The patch of MutS that this nanobody covers has three parts: a short acidic strand, a loop carrying a histidine and a phenylalanine, and a helical face where aspartates sit among hydrophobic side chains. MutS is a DNA mismatch repair protein, and this sequence, possibly a single domain of it, comes from Spirochaetota. Every structure and outcome here is a computer prediction, and nothing has been measured at the bench.

The target: MRFSSSGRVRVDEPGVFRIEPGEELDLHHFSPRDAKNLVVDFIDDARAKGLARVRIVHGRGRSVLKSITLAALAAHPAVLSFHDDKANWGATIVHINIDK

The starting nanobody: QVQLQESGGGLVQAGGSLRLSCAASGSISSLNGMGWYRQAPGKEREFVAAIVRSGATGYADSVKGRFTISRDNAKNTVYLQMNSLKPEDTAVYYCAVTTYSPSNVAYWGQGTQVTVSS

Folding the sequences together gives this model.
Amino acid sequence: MRFSSSGRVRVDEPGVFRIEPGEELDLHHFSPRDAKNLVVDFIDDARAKGLARVRIVHGRGRSVLKSITLAALAAHPAVLSFHDDKANWGATIVHINIDK
Amino acid sequence: QVQLQESGGGLVQAGGSLRLSCAASGSISSLNGMGWYRQAPGKEREFVAAIVRSGATGYADSVKGRFTISRDNAKNTVYLQMNSLKPEDTAVYYCAVTTYSPSNVAYWGQGTQVTVSS
């Protein structure tokens, strides 16, 4: 079985397909009421994996999802900084403290 | 690695219901979520539903209100309850171990055929 577009892993074995997990959170499939907890859990998981830089997709412009995301990032103790993703205006780049 | 075992597919009349199951085994303790995708003949594989570690659920617009994803943590199994099925739901349904992005699937199941007759 083959999959394209995500572009990561090609595997000859049926039913096995590997891609790197954990560097992007996409919020648009989830309820806004879950967004805060999703952001917090995502940052905690990324920190545990040693990922110093991650991306969160919340939608362009002023949106409820963006507002919730930025508030959660500002409150998260492991977040060093965050800024708009210049390549994707609907996303935020997050820098995480991964020091033990 | 992770192994995914799907069951519950089949033929059903429009308006009917099916319940898909997917049991996960192997190195699953660090995974963030599980979900379902589908691929109709001649179309690209599309996201259907996901449930993440916290219990949050997400759905494609085309199935919201008709499909429900749920999880039994003791069995490491996710379910897709599909109600009010339509012919356009006909597809191969794939269980997947997902990341927080639907474009980043870590492991795929073999797929199970769902056919909805008019």

Residues are numbered straight along each chain, with no antibody numbering scheme. At the outset, the binder's framework residue Phe47 rests against the target's His29. In CDR2, Val52 and Ala56 cover the target's Phe30, Tyr59 bonds backbone to backbone with its His29, and Arg53 forms a salt bridge with its Asp45. CDR3 meets the strand through Tyr100 and Ser101. Each round mutates the working design, the best binder so far, and is judged against it.

Round one puts glutamine in place of Arg53 and alanine in place of CDR3's Asn104, and my guess from the prediction is that binding weakens. Arg53 pairs with the target's Asp45, while Asn104 only grazes its Glu20 and Glu24. The mutant has no reliable docked position. Losing the salt bridge is a plausible cause, but neither mutation is tested alone.

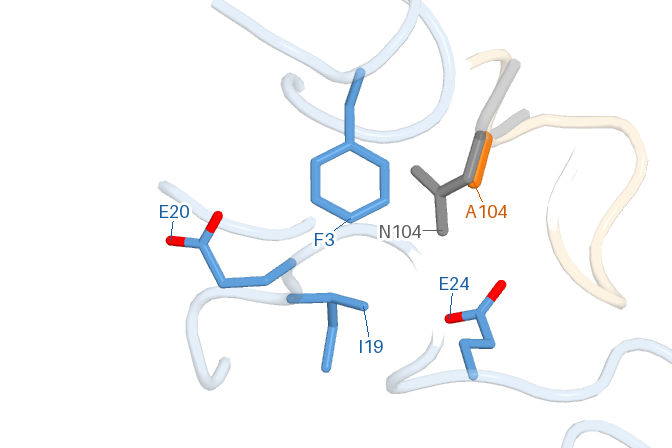
Alanine in place of Asn104 near the target's Glu20 and Glu24, with the old side chain gray, the new one orange and target residues blue. Here and below, any dashes link polar atoms that lie close in one sampled model; only those that persist from model to model count as bonds in the text.

Round two tries tryptophan in place of Tyr100, and the predicted effect on binding is favorable. The tyrosine lies against the target's Leu25 and Phe42, with a backbone hydrogen bond to Asp26 and a hydrogen bond to Asp45. Tryptophan keeps all of this and also presses against Asp41 and Asp45. Its larger ring probably fills the space between strand and helix better while still offering a hydrogen bond donor. Trp100 joins the working design.

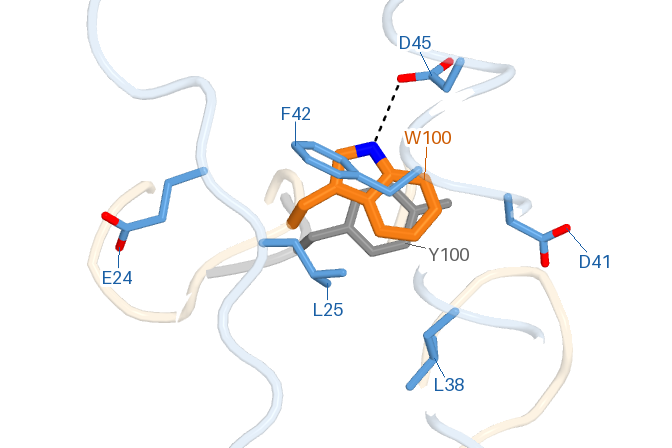
Tryptophan in place of Tyr100, with the target's Leu25, Asp41, Phe42 and Asp45.

In terms of predicted binding, serine in place of Tyr59 leaves the binder on par with the working design. Backbone hydrogen bonding to the target's His29 fades to a light touch, apparently at little cost. Ties are not carried forward, so tyrosine stays.

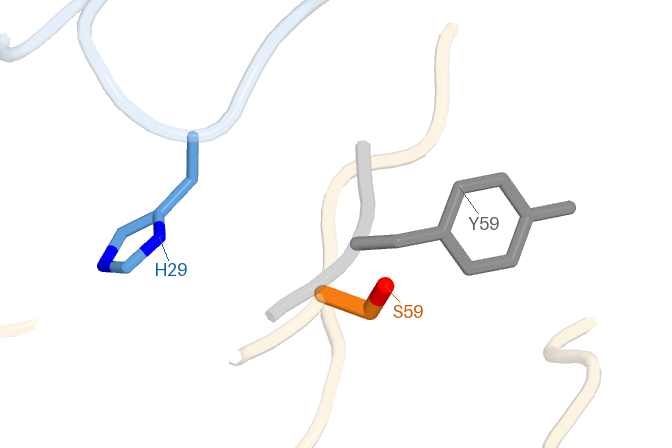
Serine in place of Tyr59, beside the target's His29.

Asparagine in place of CDR2's Ser54 seems to leave predicted affinity intact. The serine hardly reaches the target's Asp41, whereas asparagine hydrogen bonds to it. The binder also shifts, bringing Trp100 against the target's Glu23, yet these new contacts bring no clear gain.

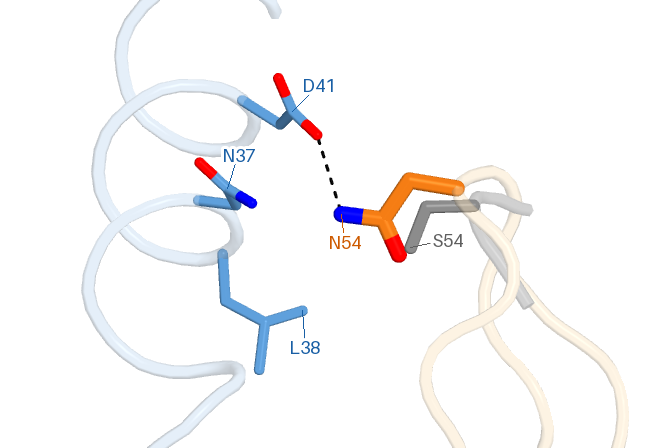
Asparagine in place of Ser54, near the target's Asn37, Leu38 and Asp41.

With lysine in place of CDR2's Thr57, I expect binding to be unchanged. Threonine brushes the target's His29 and Phe30, and lysine extends that faint contact to Ser31 and Asp34. A positive charge might seem to suit the aspartate, but no salt bridge forms.

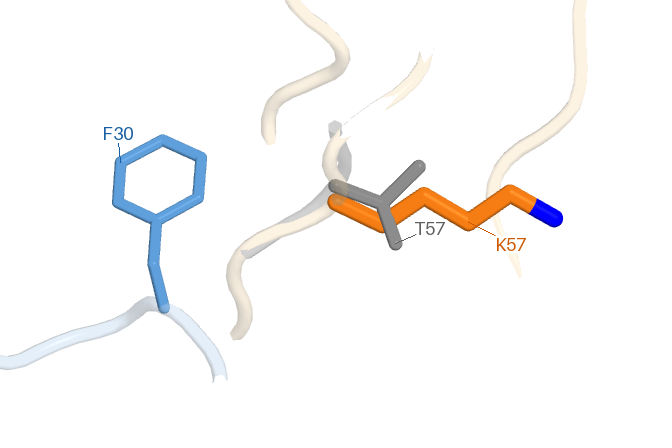
Lysine in place of Thr57, near the target's Phe30.

Round six puts tryptophan in place of both Thr57 and Gly58, and the computed effect is strongly unfavorable for binding. Both original residues skim the target's His29 and Phe30, and the mutant cannot be placed with confidence. Two large rings may be too much so close to that loop.

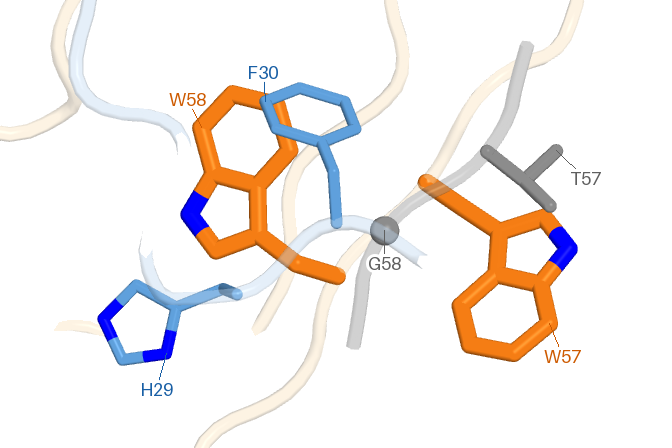
Tryptophans in place of Thr57 and Gly58, with the target's His29 and Phe30.

Proline in place of Thr57, with methionine in place of Gly58, presumably makes a binder inferior to the working design in modelled binding. Methionine does settle against the target's His29 and Phe30, while proline just grazes Phe30 and Asp34. But the binder moves: its Asn32 gains a hydrogen bond to the target's Asp45, its Tyr59 loses one to His29, and its Pro102 leaves Asp26. Making room for the methionine may cost more than it earns.

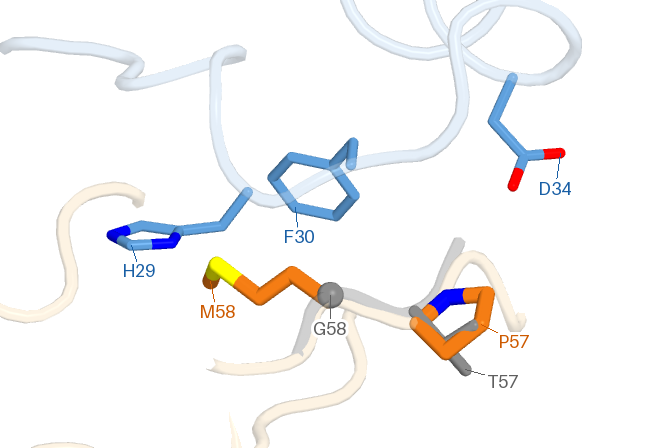
Proline in place of Thr57 and methionine in place of Gly58 near the target's His29, Phe30 and Asp34, with the old binder laid onto the new pose.

Threonine in place of CDR3's Ser103 appears to preserve computed affinity. Either residue makes only glancing contact with the target's Glu24, so the extra methyl group probably has little to do.

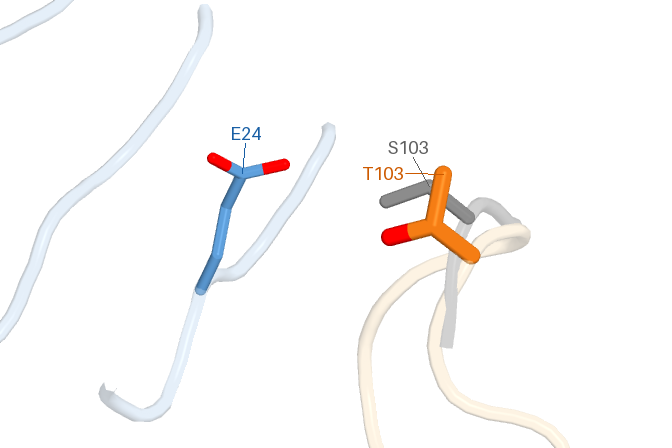
Threonine in place of Ser103, beside the target's Glu24.

For asparagine in place of Tyr59 together with valine in place of CDR3's Pro102, my expectation is no real change in binding. Asparagine keeps the backbone-to-backbone bond with the target's His29, which needs no aromatic ring. Proline sits against the target's Asp26, while valine only brushes Ser5, Asp26 and His29, a loosening that seems tolerated.

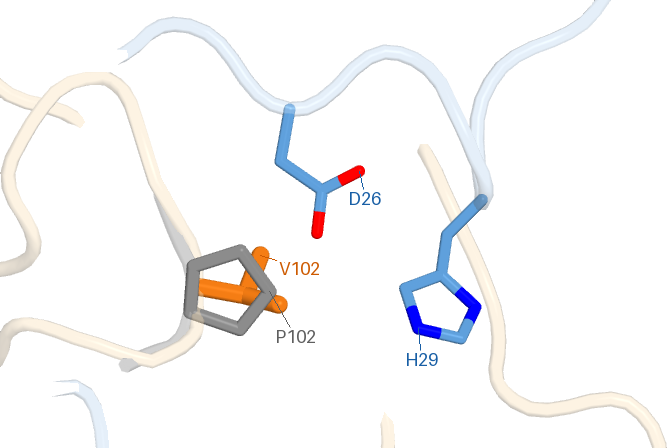
Valine in place of Pro102 near the target's Asp26 and His29, with the old binder laid onto the new pose.

Round ten combines tryptophan in place of Gly58, lysine in place of Pro102 and isoleucine in place of Ser103, with a strongly unfavorable effect on predicted binding. The original residues lie along the target's loop and strand, and no dependable complex emerges without them. The blame cannot be divided, though this is another setback involving position 58.

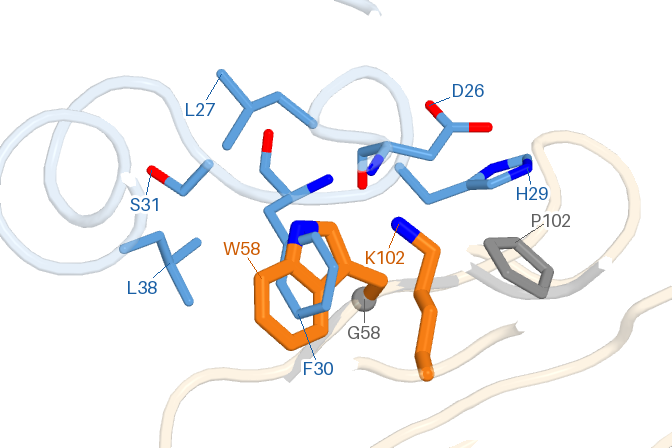
Tryptophan in place of Gly58 and lysine in place of Pro102, laid onto the earlier design's pose near the target's Asp26, His29 and Phe30.

Phenylalanine in place of Gly58, on its own, makes the binder far inferior to the working design in predicted binding. Glycine's light contact with the target's His29 and Phe30 gives way to no trustworthy pose at all. What looks like a gap to fill may be a close approach that only a tiny residue allows.

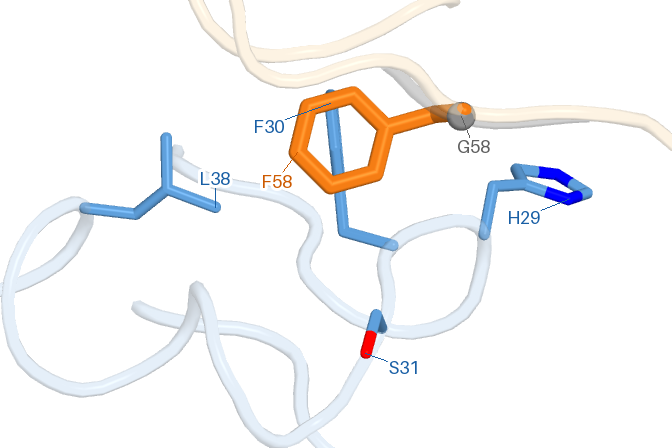
Phenylalanine in place of Gly58, laid onto the earlier design's pose near the target's His29 and Phe30.

Methionine in place of Gly58, now without the proline, seems to diminish modelled affinity sharply. Again the binder finds no convincing position on the target, so even a flexible side chain appears too big beside His29 and Phe30. Proline at 57 evidently softens the damage in round seven, though the contacts do not show how.

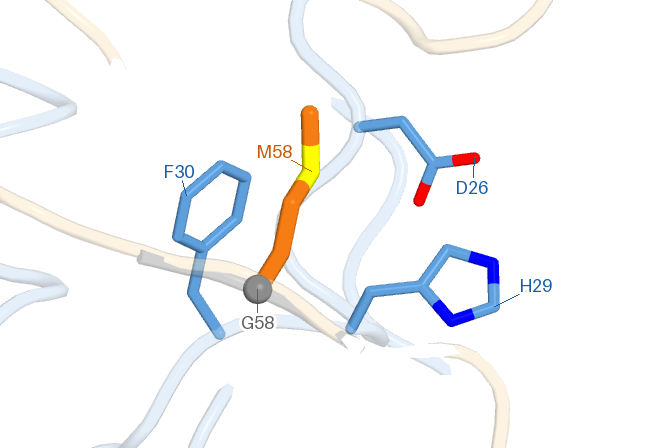
Methionine in place of Gly58, laid onto the earlier design's pose near the target's Asp26, His29 and Phe30.

My reading of the prediction for proline in place of Ser54 is that binding stays level. Serine's faint contact with the target's Asp41 becomes equally faint contact with Asn37, Leu38 and Asp41. Taken with the asparagine result, this suggests a forgiving position.

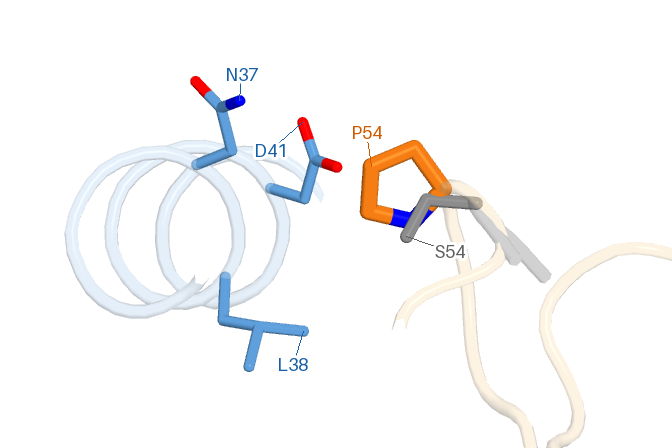
Proline in place of Ser54, near the target's Asn37, Leu38 and Asp41.

Round fourteen tries aspartate in place of Asn104, and the computed effect on binding is favorable. In the working design, the asparagine rests on the target's Gly22. Aspartate leans on Pro21 and hydrogen bonds to the backbone of Gly22. A carboxylate is a good partner for a backbone NH, which may explain why it suits this otherwise acidic neighborhood. Asp104 is carried forward.

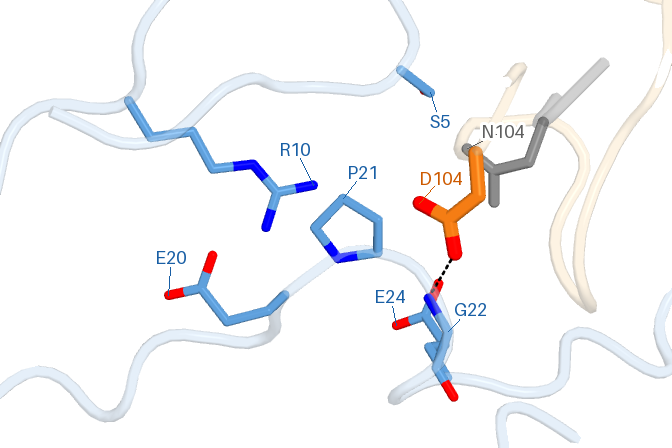
Aspartate in place of Asn104, with the target's Glu20, Pro21, Gly22 and Glu24.

Asparagine in place of Ser101 presumably leaves the binder below the working design in predicted binding. It keeps serine's hydrogen bond to the target's Glu24 but leans on Asp26 instead of Glu24. Elsewhere, the binder's Ala56 loses the target's Phe30 and Asp34, and its Tyr59 loses the backbone-to-backbone bond with His29. Its Arg53 also comes near the target's like-charged Lys49. These costs may outweigh new contacts from the binder's Asn32 to Lys49 and Phe47 to Met1.

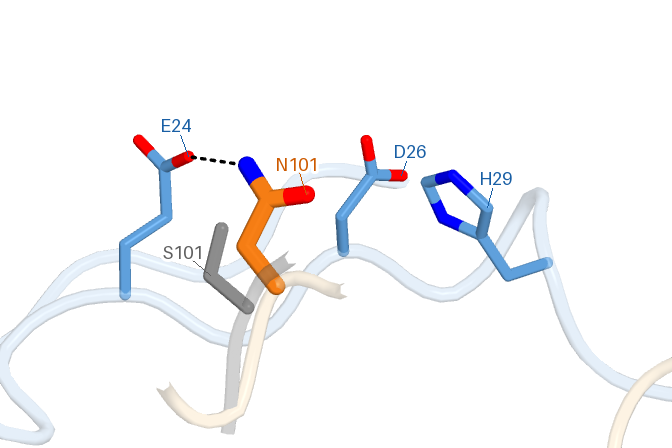
Asparagine in place of Ser101, with the target's Glu24, Asp26 and His29.

Methionine in place of Val52, paired with glutamine in place of Ser103, seems to enhance predicted affinity. Valine covers the target's Phe30, while the longer methionine reaches both Phe30 and Leu38, and the binder's Ala56 now meets Leu38 too. Glutamine, like serine, only skims the target's Glu24. The wider hydrophobic contact is the likelier explanation, though the pair is not separated. Both mutations enter the working design.

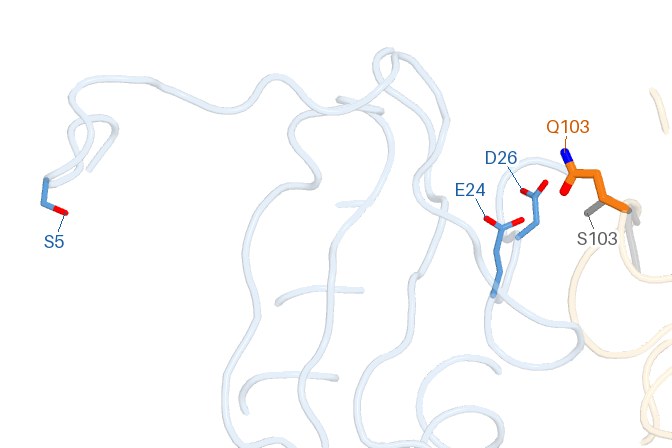
Glutamine in place of Ser103, near the target's Ser5, Glu24 and Asp26.

With methionine in place of Tyr59, I expect binding to hold steady. The binder shifts but keeps its backbone-to-backbone bond with the target's His29, again suggesting that this side chain matters little. Tyrosine stays.

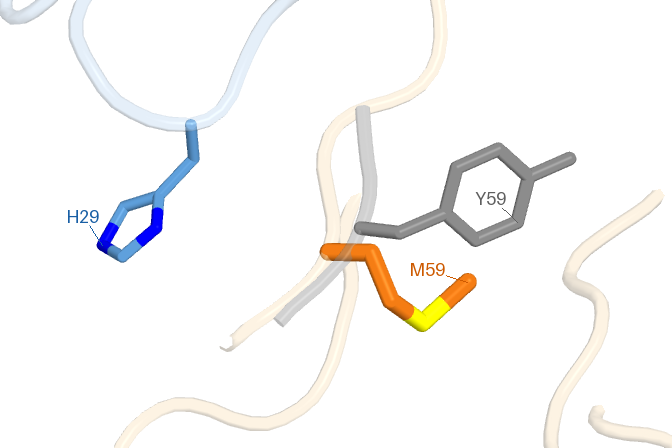
Methionine in place of Tyr59, beside the target's His29.

Round eighteen brings proline in place of CDR1's Asn32, asparagine in place of Ser101 and serine in place of Gln103, and the predicted effect on binding is favorable. Asn32 grazes the target's Asp45 and Lys49, whereas proline makes no lasting contact. Asn101 again bonds to the target's Glu24 and leans on Asp26, and Ser103 brushes His29.

The binder settles differently. Its Ser30 backbone bonds to the target's Lys49, its Ala50 meets Phe30 as Ala56 lets go, and its Arg53 regains the salt bridge with Asp45, while Tyr59 gives up its bonds to His29. Since Asn101 alone fares worse in round fifteen, its value probably depends on the surrounding residues, and no single mutation can take the credit. All three are kept.

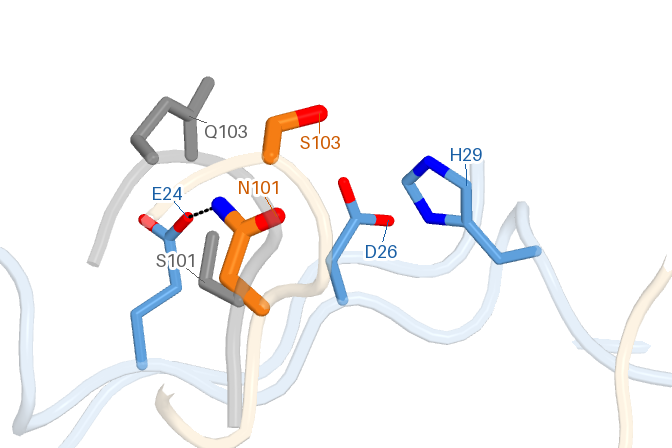
Asparagine in place of Ser101 and serine in place of Gln103, with the target's Glu24, Asp26 and His29.

This is the best design of the run: QVQLQESGGGLVQAGGSLRLSCAASGSISSLPGMGWYRQAPGKEREFVAAIMRSGATGYADSVKGRFTISRDNAKNTVYLQMNSLKPEDTAVYYCAVTTWNPSDVAYWGQGTQVTVSS

It differs from the start at Pro32, Met52, Trp100, Asn101 and Asp104. It is predicted to bind far better, with a confidently modelled interface.

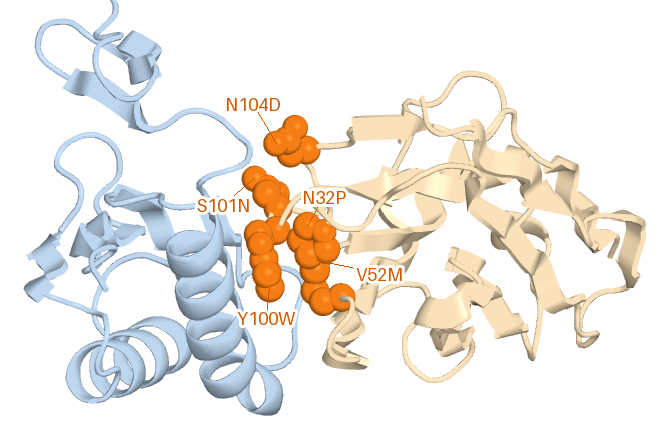
The whole final complex, with the target pale blue, the binder pale orange and side chains that differ from the start as orange spheres.

For this target, the predictions favor a large aromatic at binder position 100, with tryptophan covering the target's Leu25 and Phe42 and bonding to Asp26 and Asp45. They favor hydrophobic cover for the target's His29, Phe30 and Leu38, supplied here by Phe47, Ala50, Met52, Ala56 and Pro102. The target's acidic residues get polar partners: arginine at 53 for Asp45, and a small hydrogen-bonding residue at 101 for Glu24, with serine or asparagine preferred according to context. Aspartate is favored at 104, while positions 54, 59 and 103 look fairly tolerant. The main thing to avoid is bulk at 58, where every design that replaces the glycine is predicted to bind worse.